The binder covers a patch of short helices and loops on a bacterial addiction module antidote protein of the HigA family. This surface mixes nonpolar alanine, proline and methionine side chains with serines, exposed backbone and positively charged residues. The binder is a helical miniprotein of 84 residues. All structures and binding effects described here come from computed models of the complex, and none has been measured.

Target sequence: MVKNGLPAIHPGEFLREILEERGISQAEFSRMVGVSPMRISHIVKGTRPVTAEIALLFGRAFGQSPQYWLNLQAAYDLKLAERAIGGRLKAVSELAPA

Starting binder: SMEGIIEVFVRELKKHVDLSDDQARRIFEEFYDFLEDELRHLRKRAGSDEELLELVGDWFREVIERDGDFVEYLAEKVARVRRQ

Here is the predicted structure of the unmutated complex.
């Protein structure tokens, strides 16, 4: 079994790093993608998710697949859920093969 | 200066919402994390403190007047400070 020991990293951390590397403010980026600056700020802070619509806009802006952003969000969500669910996960037995 | 930036924010906010200076300053503190990123970039671009305050004022006005998510969040904070 491969264990993921890495911390839960919100997709907004990746956005913040990209914007910093390119020297683009969050307000400038928000204008480029047509999303409210407050929404961009909340994504960067990790208080709002990257939704499918946001992933499409980010993919267009950065020349990458929207799936990249959705995969980051899903990984974050699973990591948080693992922490929250605790022992309940271990209590679930795998179903027998059909 | 930071005090100058706060004064610009208070002035611009009070053009749109009936608040005391103290209430507007408390709202500034609630939004500082949102504002900080653009403030940092504007500081790099401004050639003087006067130019910085002008750029900041222009940006605050744009956000207050045109950012729907900001306005919605602002209304929530205004209601909270008015109850105090």
């Amino acid at each position: 079994m491969v264990k993921n020991g890495l911390p839960a990293i919100h997709p907004g951390e990746f956005l913040r790093e990209i914007l910093e590397e390119r020297g683009i403010s969050q307000a400038e980026f928000s204008r480029m993608v047509g999303v409210s600056p407050m929404r961009i700020s909340h994504i960067v802070k990790g208080t709002r998710p990257v939704t499918a619509e946001i992933a499409l806009l980010f993919g267009r802006a950065f020349g990458q697949s929207p799936q990249y952003w959705l995969n980051l969000q899903a990984a974050y969500d699973l990591k948080l859920a693992e922490r929250a669910i605790g022992g309940r996960l271990k209590a679930v037995s795998e179903l027998a093969p059909a | 200066s930071m005090e100058g930036i706060i004064e610009v924010f208070v002035r611009e906010l009070k053009k749109h919402v009936d608040l005391s200076d103290d209430q507007a300053r408390r709202i500034f503190e609630e939004f500082y994390d949102f504002l900080e990123d653009e403030l940092r970039h504007l500081r790099k671009r401004a050639g003087s403190d006067e130019e910085l305050l002008e750029l900041v004022g222009d940006w605050f006005r744009e956000v207050i007047e045109r950012d729907g998510d900001f306005v919605e969040y602002l209304a929530e904070k205004v209601a909270r400070v008015r109850r105090q």

In the starting model, binder helices 2 and 3 meet the target's Ser25, Gln26 and Ala27. The binder's Phe31, Phe34 and Phe70 gather around target Met38, while its Asp67 and Asp69 hydrogen-bond to target Ser36. Every swap changes a binder residue and is compared with the working design, the best one so far.

## Design 1: Glu38→Arg

Glu38, in helix 2, hydrogen-bonds to target Ser25 and rests against target Ala27. Arginine is predicted to destabilize the complex. The variant has no reliable placement, so its contacts are unknown, but reversing the charge probably suits this positive surface poorly.

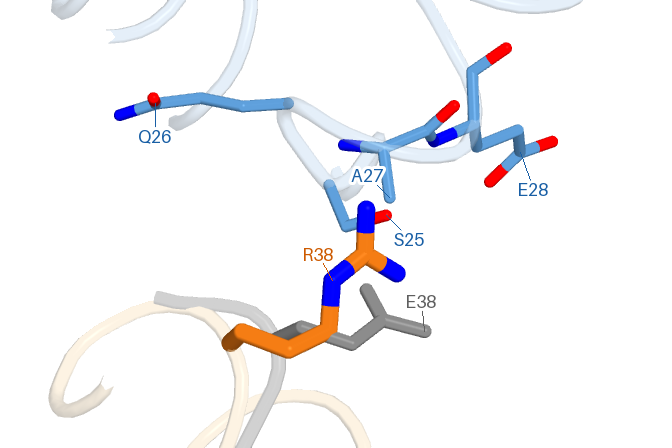
Glu38→Arg is overlaid on the earlier design's pose, with the old side chain gray, the new one orange, and target Ser25, Gln26, Ala27 and Glu28 blue. Dashes in these pictures mark polar contacts in a single prediction; the text follows the consensus of the predictions, so the two can differ.

## Design 2: Asp37→His

Asp37, also in helix 2, touches target Gln26 and hydrogen-bonds to its backbone. Histidine's predicted effect on binding is unfavorable. The binding geometry becomes uncertain, perhaps because a bulky ring cannot reproduce the compact carboxylate's hydrogen bond.

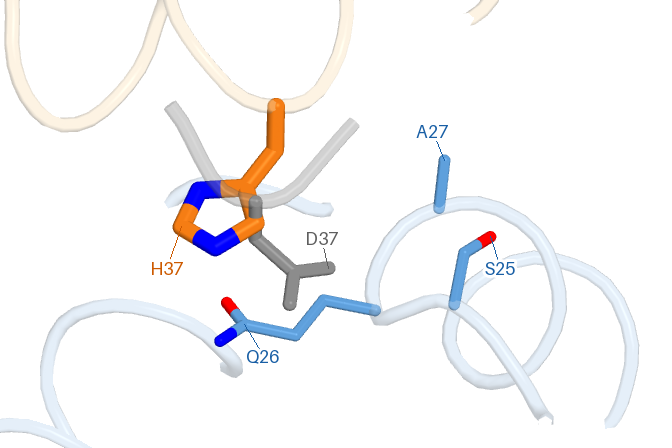
Asp37→His is shown with target Ser25, Gln26 and Ala27.

## Design 3: Asp69→Tyr

Asp69, in helix 4, contacts target Ser36 and Met38 and forms salt bridges with target Arg39 and Arg48. One would expect the tyrosine variant to bind more weakly than the working design. No convincing arrangement emerges, and the likely cost is the charge that paired with those arginines.

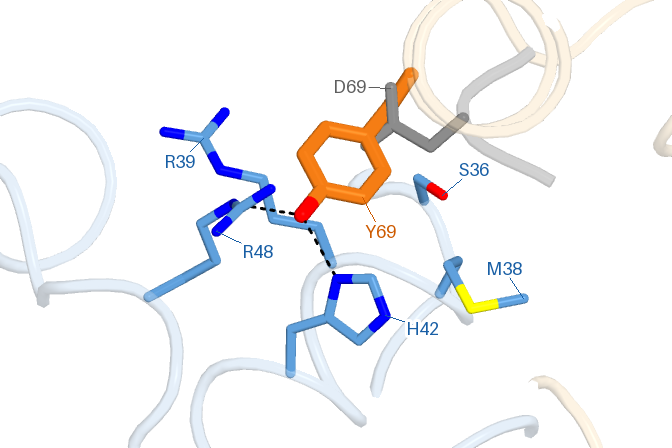
Asp69→Tyr appears among target Ser36, Met38, Arg39, His42 and Arg48.

## Design 4: Ala75→Glu

Ala75 sits in helix 4 without steady target contact. Glutamate destabilizes the modelled complex. The binder cannot be placed with confidence, and the contacts offer no explanation.

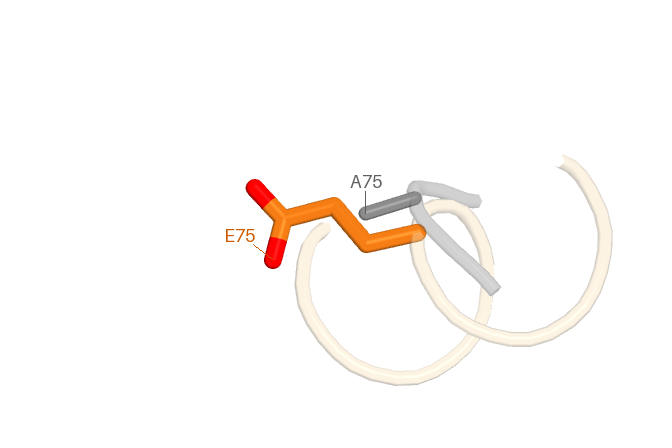
Ala75→Glu is shown with no target residue close enough to draw.

## Design 5: His41→Asn

His41, in helix 2, lies against target Ser25. The computed effect of asparagine on binding is unfavorable. Its contacts are unresolved, though the smaller amide may cover that serine less well than the ring does.

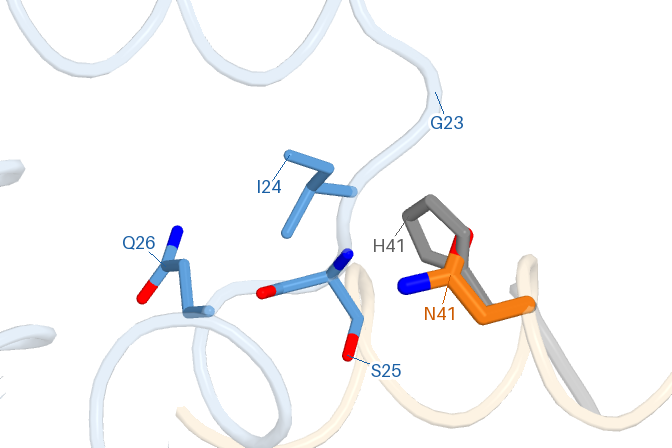
His41→Asn is overlaid on the earlier design's pose beside target Gly23, Ile24, Ser25 and Gln26.

## Design 6: Asp37→Asn

This swap neutralizes the side chain bonded to the backbone of target Gln26 while preserving its size. The variant is expected to bind more weakly. Its placement is uncertain, but the result suggests that shape alone is insufficient: a carboxylate generally accepts backbone hydrogen bonds more strongly than an amide.

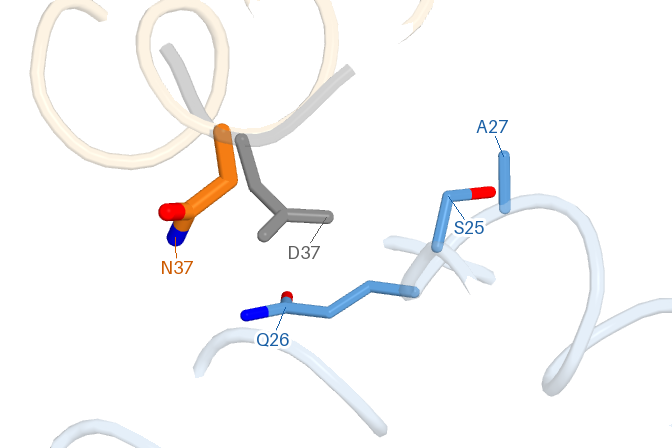
Asp37→Asn is drawn beside target Ser25, Gln26 and Ala27.

## Design 7: Tyr73→Ser

Tyr73, in helix 4, only grazes target Met38 and His42. Serine is predicted to stabilize the complex greatly, and this becomes the working design. Ser73 itself just brushes target Met38. Elsewhere, the backbone of binder Asp33 gains a hydrogen bond to target Lys45, and binder Glu62 gains a salt bridge with target Arg31. Removing a bulky ring that contributed little may let the binder settle more closely.

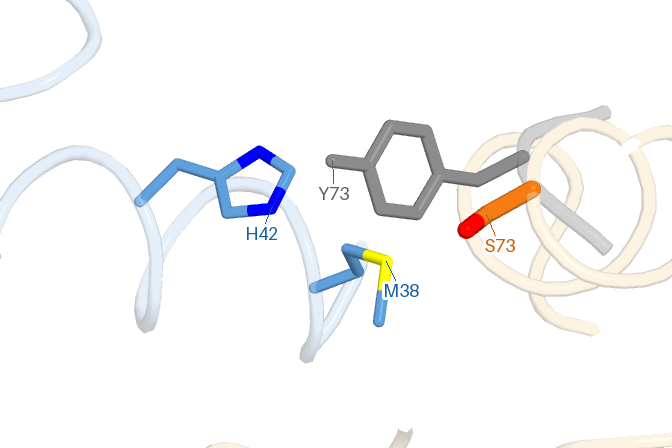
Tyr73→Ser is shown with target Met38 and His42.

## Design 8: Trp59→Tyr

Trp59, in helix 3, presses against target Ala27. Tyrosine's predicted effect on binding is strongly unfavorable. The new ring hardly reaches the alanine, and its polar hydroxyl may be difficult to accommodate at this nonpolar contact.

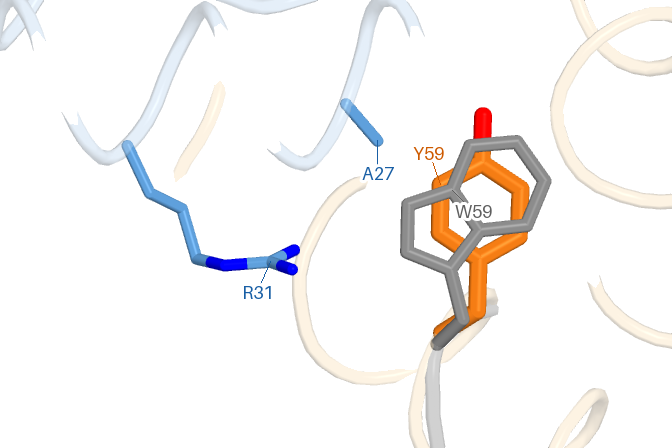
Trp59→Tyr appears beside target Ala27 and Arg31.

## Design 9: His41→Ser

Here a short hydroxyl side chain replaces the ring resting on target Ser25. One would expect much weaker binding than with the working design. The model finds no dependable pose. As with asparagine, the replacement may be too small to maintain the contact.

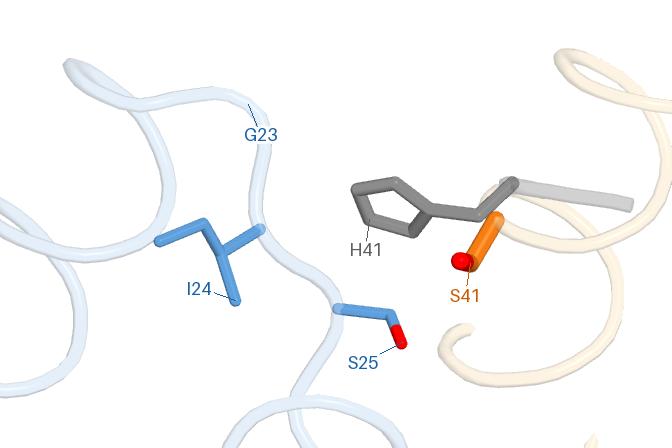
His41→Ser is overlaid on the earlier design's pose near target Gly23, Ile24 and Ser25.

## Design 10: Asp37→Arg

A long, positive side chain replaces the aspartate that engages target Gln26. The swap is predicted to destabilize the complex severely. New contacts cannot be assigned, but arginine's side chain donates hydrogen bonds and presumably cannot take over an acceptor's role.

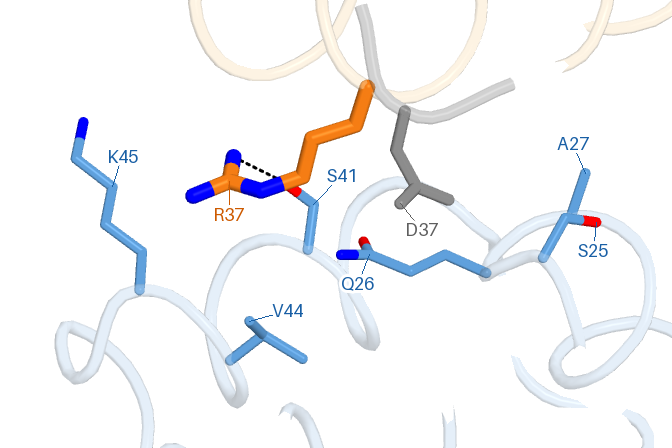
Asp37→Arg is shown with target Ser25, Gln26, Ala27, Ser41, Val44 and Lys45.

## Design 11: Asp37→Tyr

The same aspartate beside target Gln26 now gives way to a large aromatic residue. The computed effect on binding is very unfavorable. Again the pose is unreliable. Together, the swaps here suggest that this site needs both small size and negative charge.

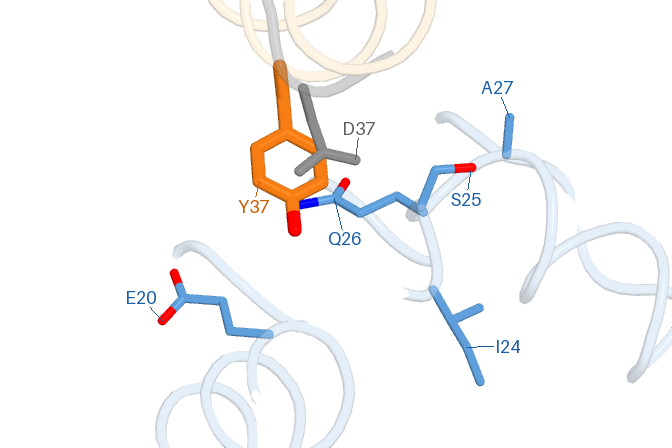
Asp37→Tyr appears with target Glu20, Ile24, Ser25, Gln26 and Ala27.

## Design 12: Val71→Gln

Val71, in helix 4, has no consistent contact with the target. The glutamine variant is expected to bind more tightly, and Gln71 joins Ser73 in the working design. It makes no steady contact either, and binder Asp69 loses its salt bridge with target Arg48, so contacts do not explain the gain. Glutamine favors helices more than valine does, which might steady helix 4.

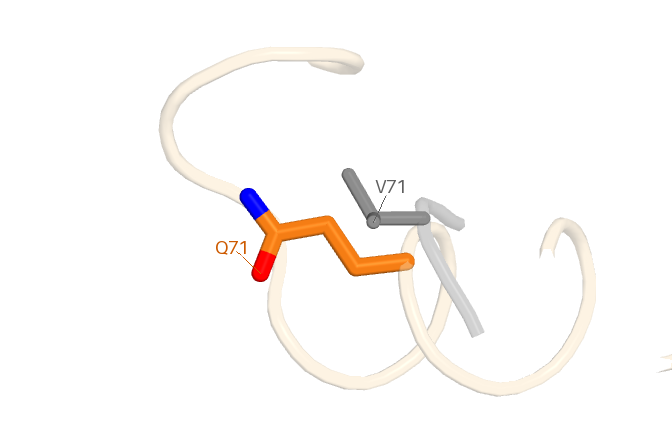
Val71→Gln is shown with no target residue in drawing range.

## Design 13: Asp49→Glu

Asp49, in helix 3, has no regular partner on the target. Glutamate leaves the predicted stability of the complex about unchanged and is not kept. It preserves the charge and adds no steady contact, which probably accounts for the result.

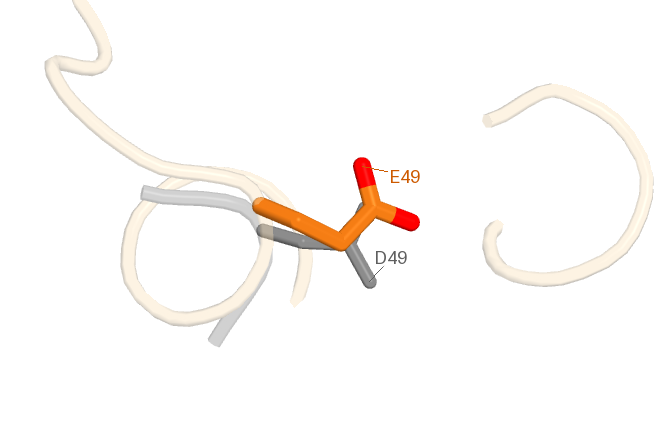
Asp49→Glu appears without any target residue near enough to include.

## Design 14: Glu38→Gln

This swap removes the charge from the residue touching target Ser25 and Ala27. Its modelled effect on binding is unfavorable. Glutamine retains the hydrogen bond and the packing, and binder Asp69 even regains its salt bridge with target Arg48. Contacts alone do not explain the decline. Taken with the arginine variant, it suggests that negative charge matters here, possibly through attraction to nearby target Arg31.

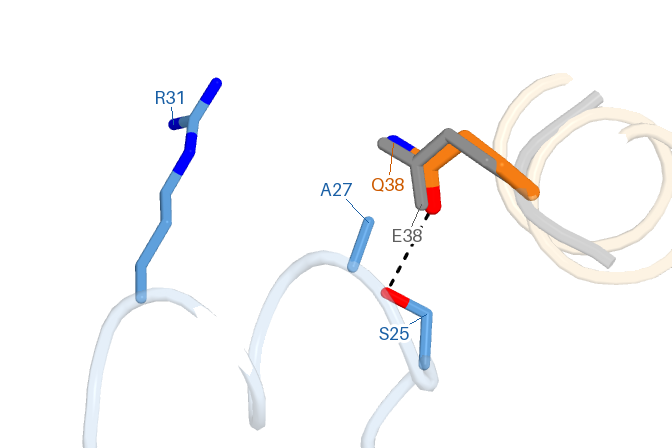
Glu38→Gln is drawn with target Ser25, Ala27 and Arg31.

## Design 15: Glu54→Asp

Glu54, in helix 3, makes no lasting target contact. One would expect the aspartate variant to bind about as tightly, and the working design stays as it is. The shorter acid also finds no partner, so length seems to matter little here.

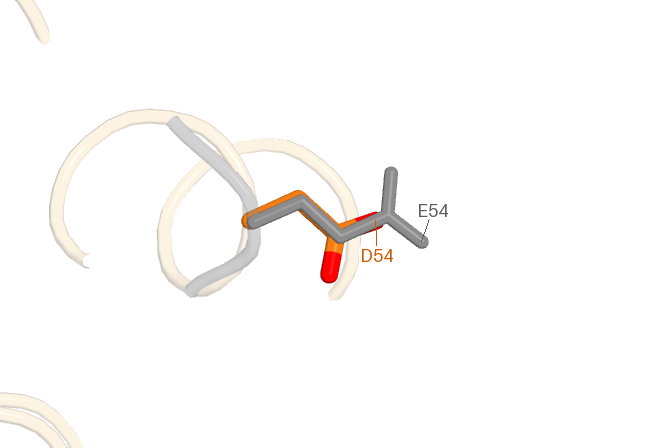
Glu54→Asp is shown with the target too distant to draw.

## Design 16: Trp59→Phe

A smaller, wholly nonpolar ring replaces the tryptophan lying on target Ala27. The swap is predicted to stabilize the complex and is carried forward. Phe59 keeps the alanine contact, and binder Val63 now meets target Pro37, although binder Asp69 no longer packs against target Ser36. The compact ring may let helix 3 sit closer. Since phenylalanine is tyrosine without the hydroxyl, that group is the likely liability in design 8.

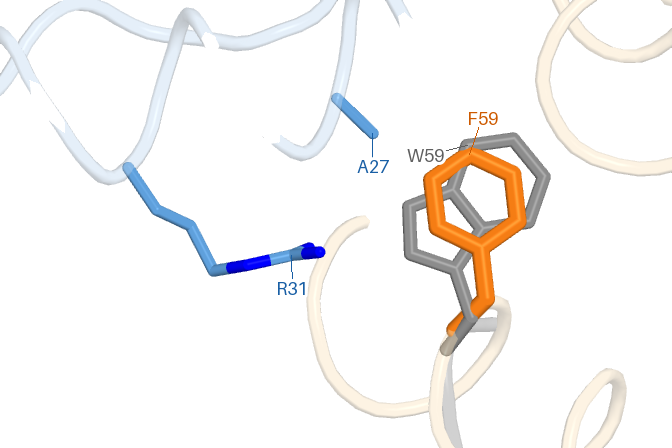
Trp59→Phe is shown beside target Ala27 and Arg31.

## Design 17: Gly68→Pro

Gly68 begins helix 4 and has no steady target contact. Proline's predicted effect on binding is essentially null, so glycine stays. The ring only skims target Ser36, and is probably tolerated because proline often fits at the start of a helix.

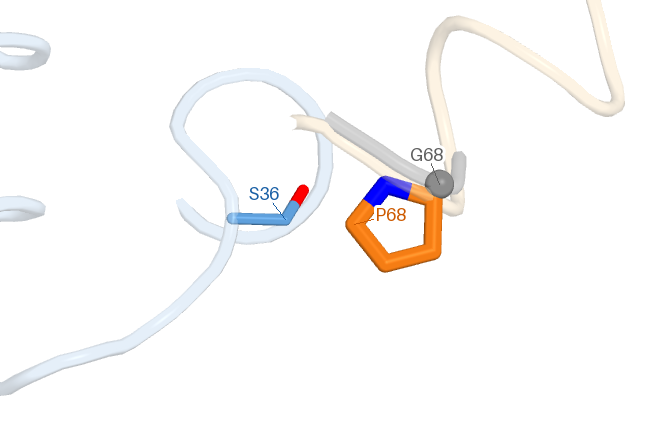
Gly68→Pro is drawn beside target Ser36.

## What this target wants

The best design overall carries Tyr73→Ser, Val71→Gln and Trp59→Phe. It has a confidently modelled interface and is predicted to bind far better than the starting binder.

Final binder: SMEGIIEVFVRELKKHVDLSDDQARRIFEEFYDFLEDELRHLRKRAGSDEELLELVGDFFREVIERDGDFQESLAEKVARVRRQ

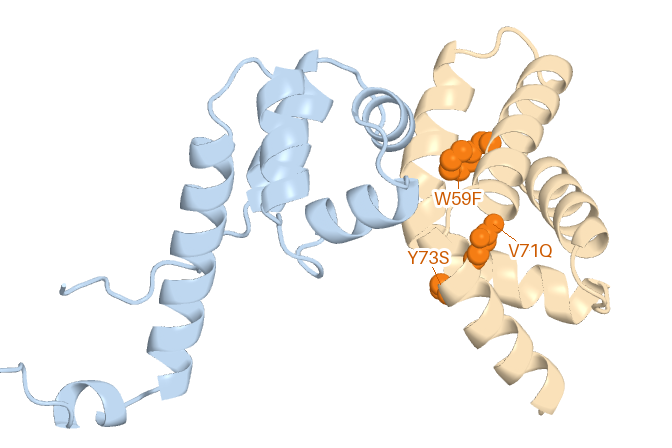
The whole final complex shows the target in pale blue and the binder in pale orange, with side chains that differ from the start as orange spheres.

The predictions favor a nonpolar center. Binder Phe31, Phe34 and Phe70 surround target Met38, binder Phe34 and Val63 meet target Pro37, and binder Phe59 covers target Ala27. Of these positions only 59 was varied, and there phenylalanine ranks above tryptophan, with tyrosine far behind.

Around that center, they favor acidic binder side chains: Asp37 at the backbone of target Gln26, Glu38 at target Ser25, and Asp69 at target Arg39. The model also pairs binder Glu62 with target Arg31, and binder Asp67 with target Ser36 and the backbone of target Met38, though neither acid was swapped. Histidine is preferred at binder position 41, serine over tyrosine at 73, and glutamine over valine at 71.

The predictions argue against neutralizing or reversing the interface acids, shrinking binder His41, placing a ring hydroxyl at binder position 59, or replacing binder Ala75 with glutamate.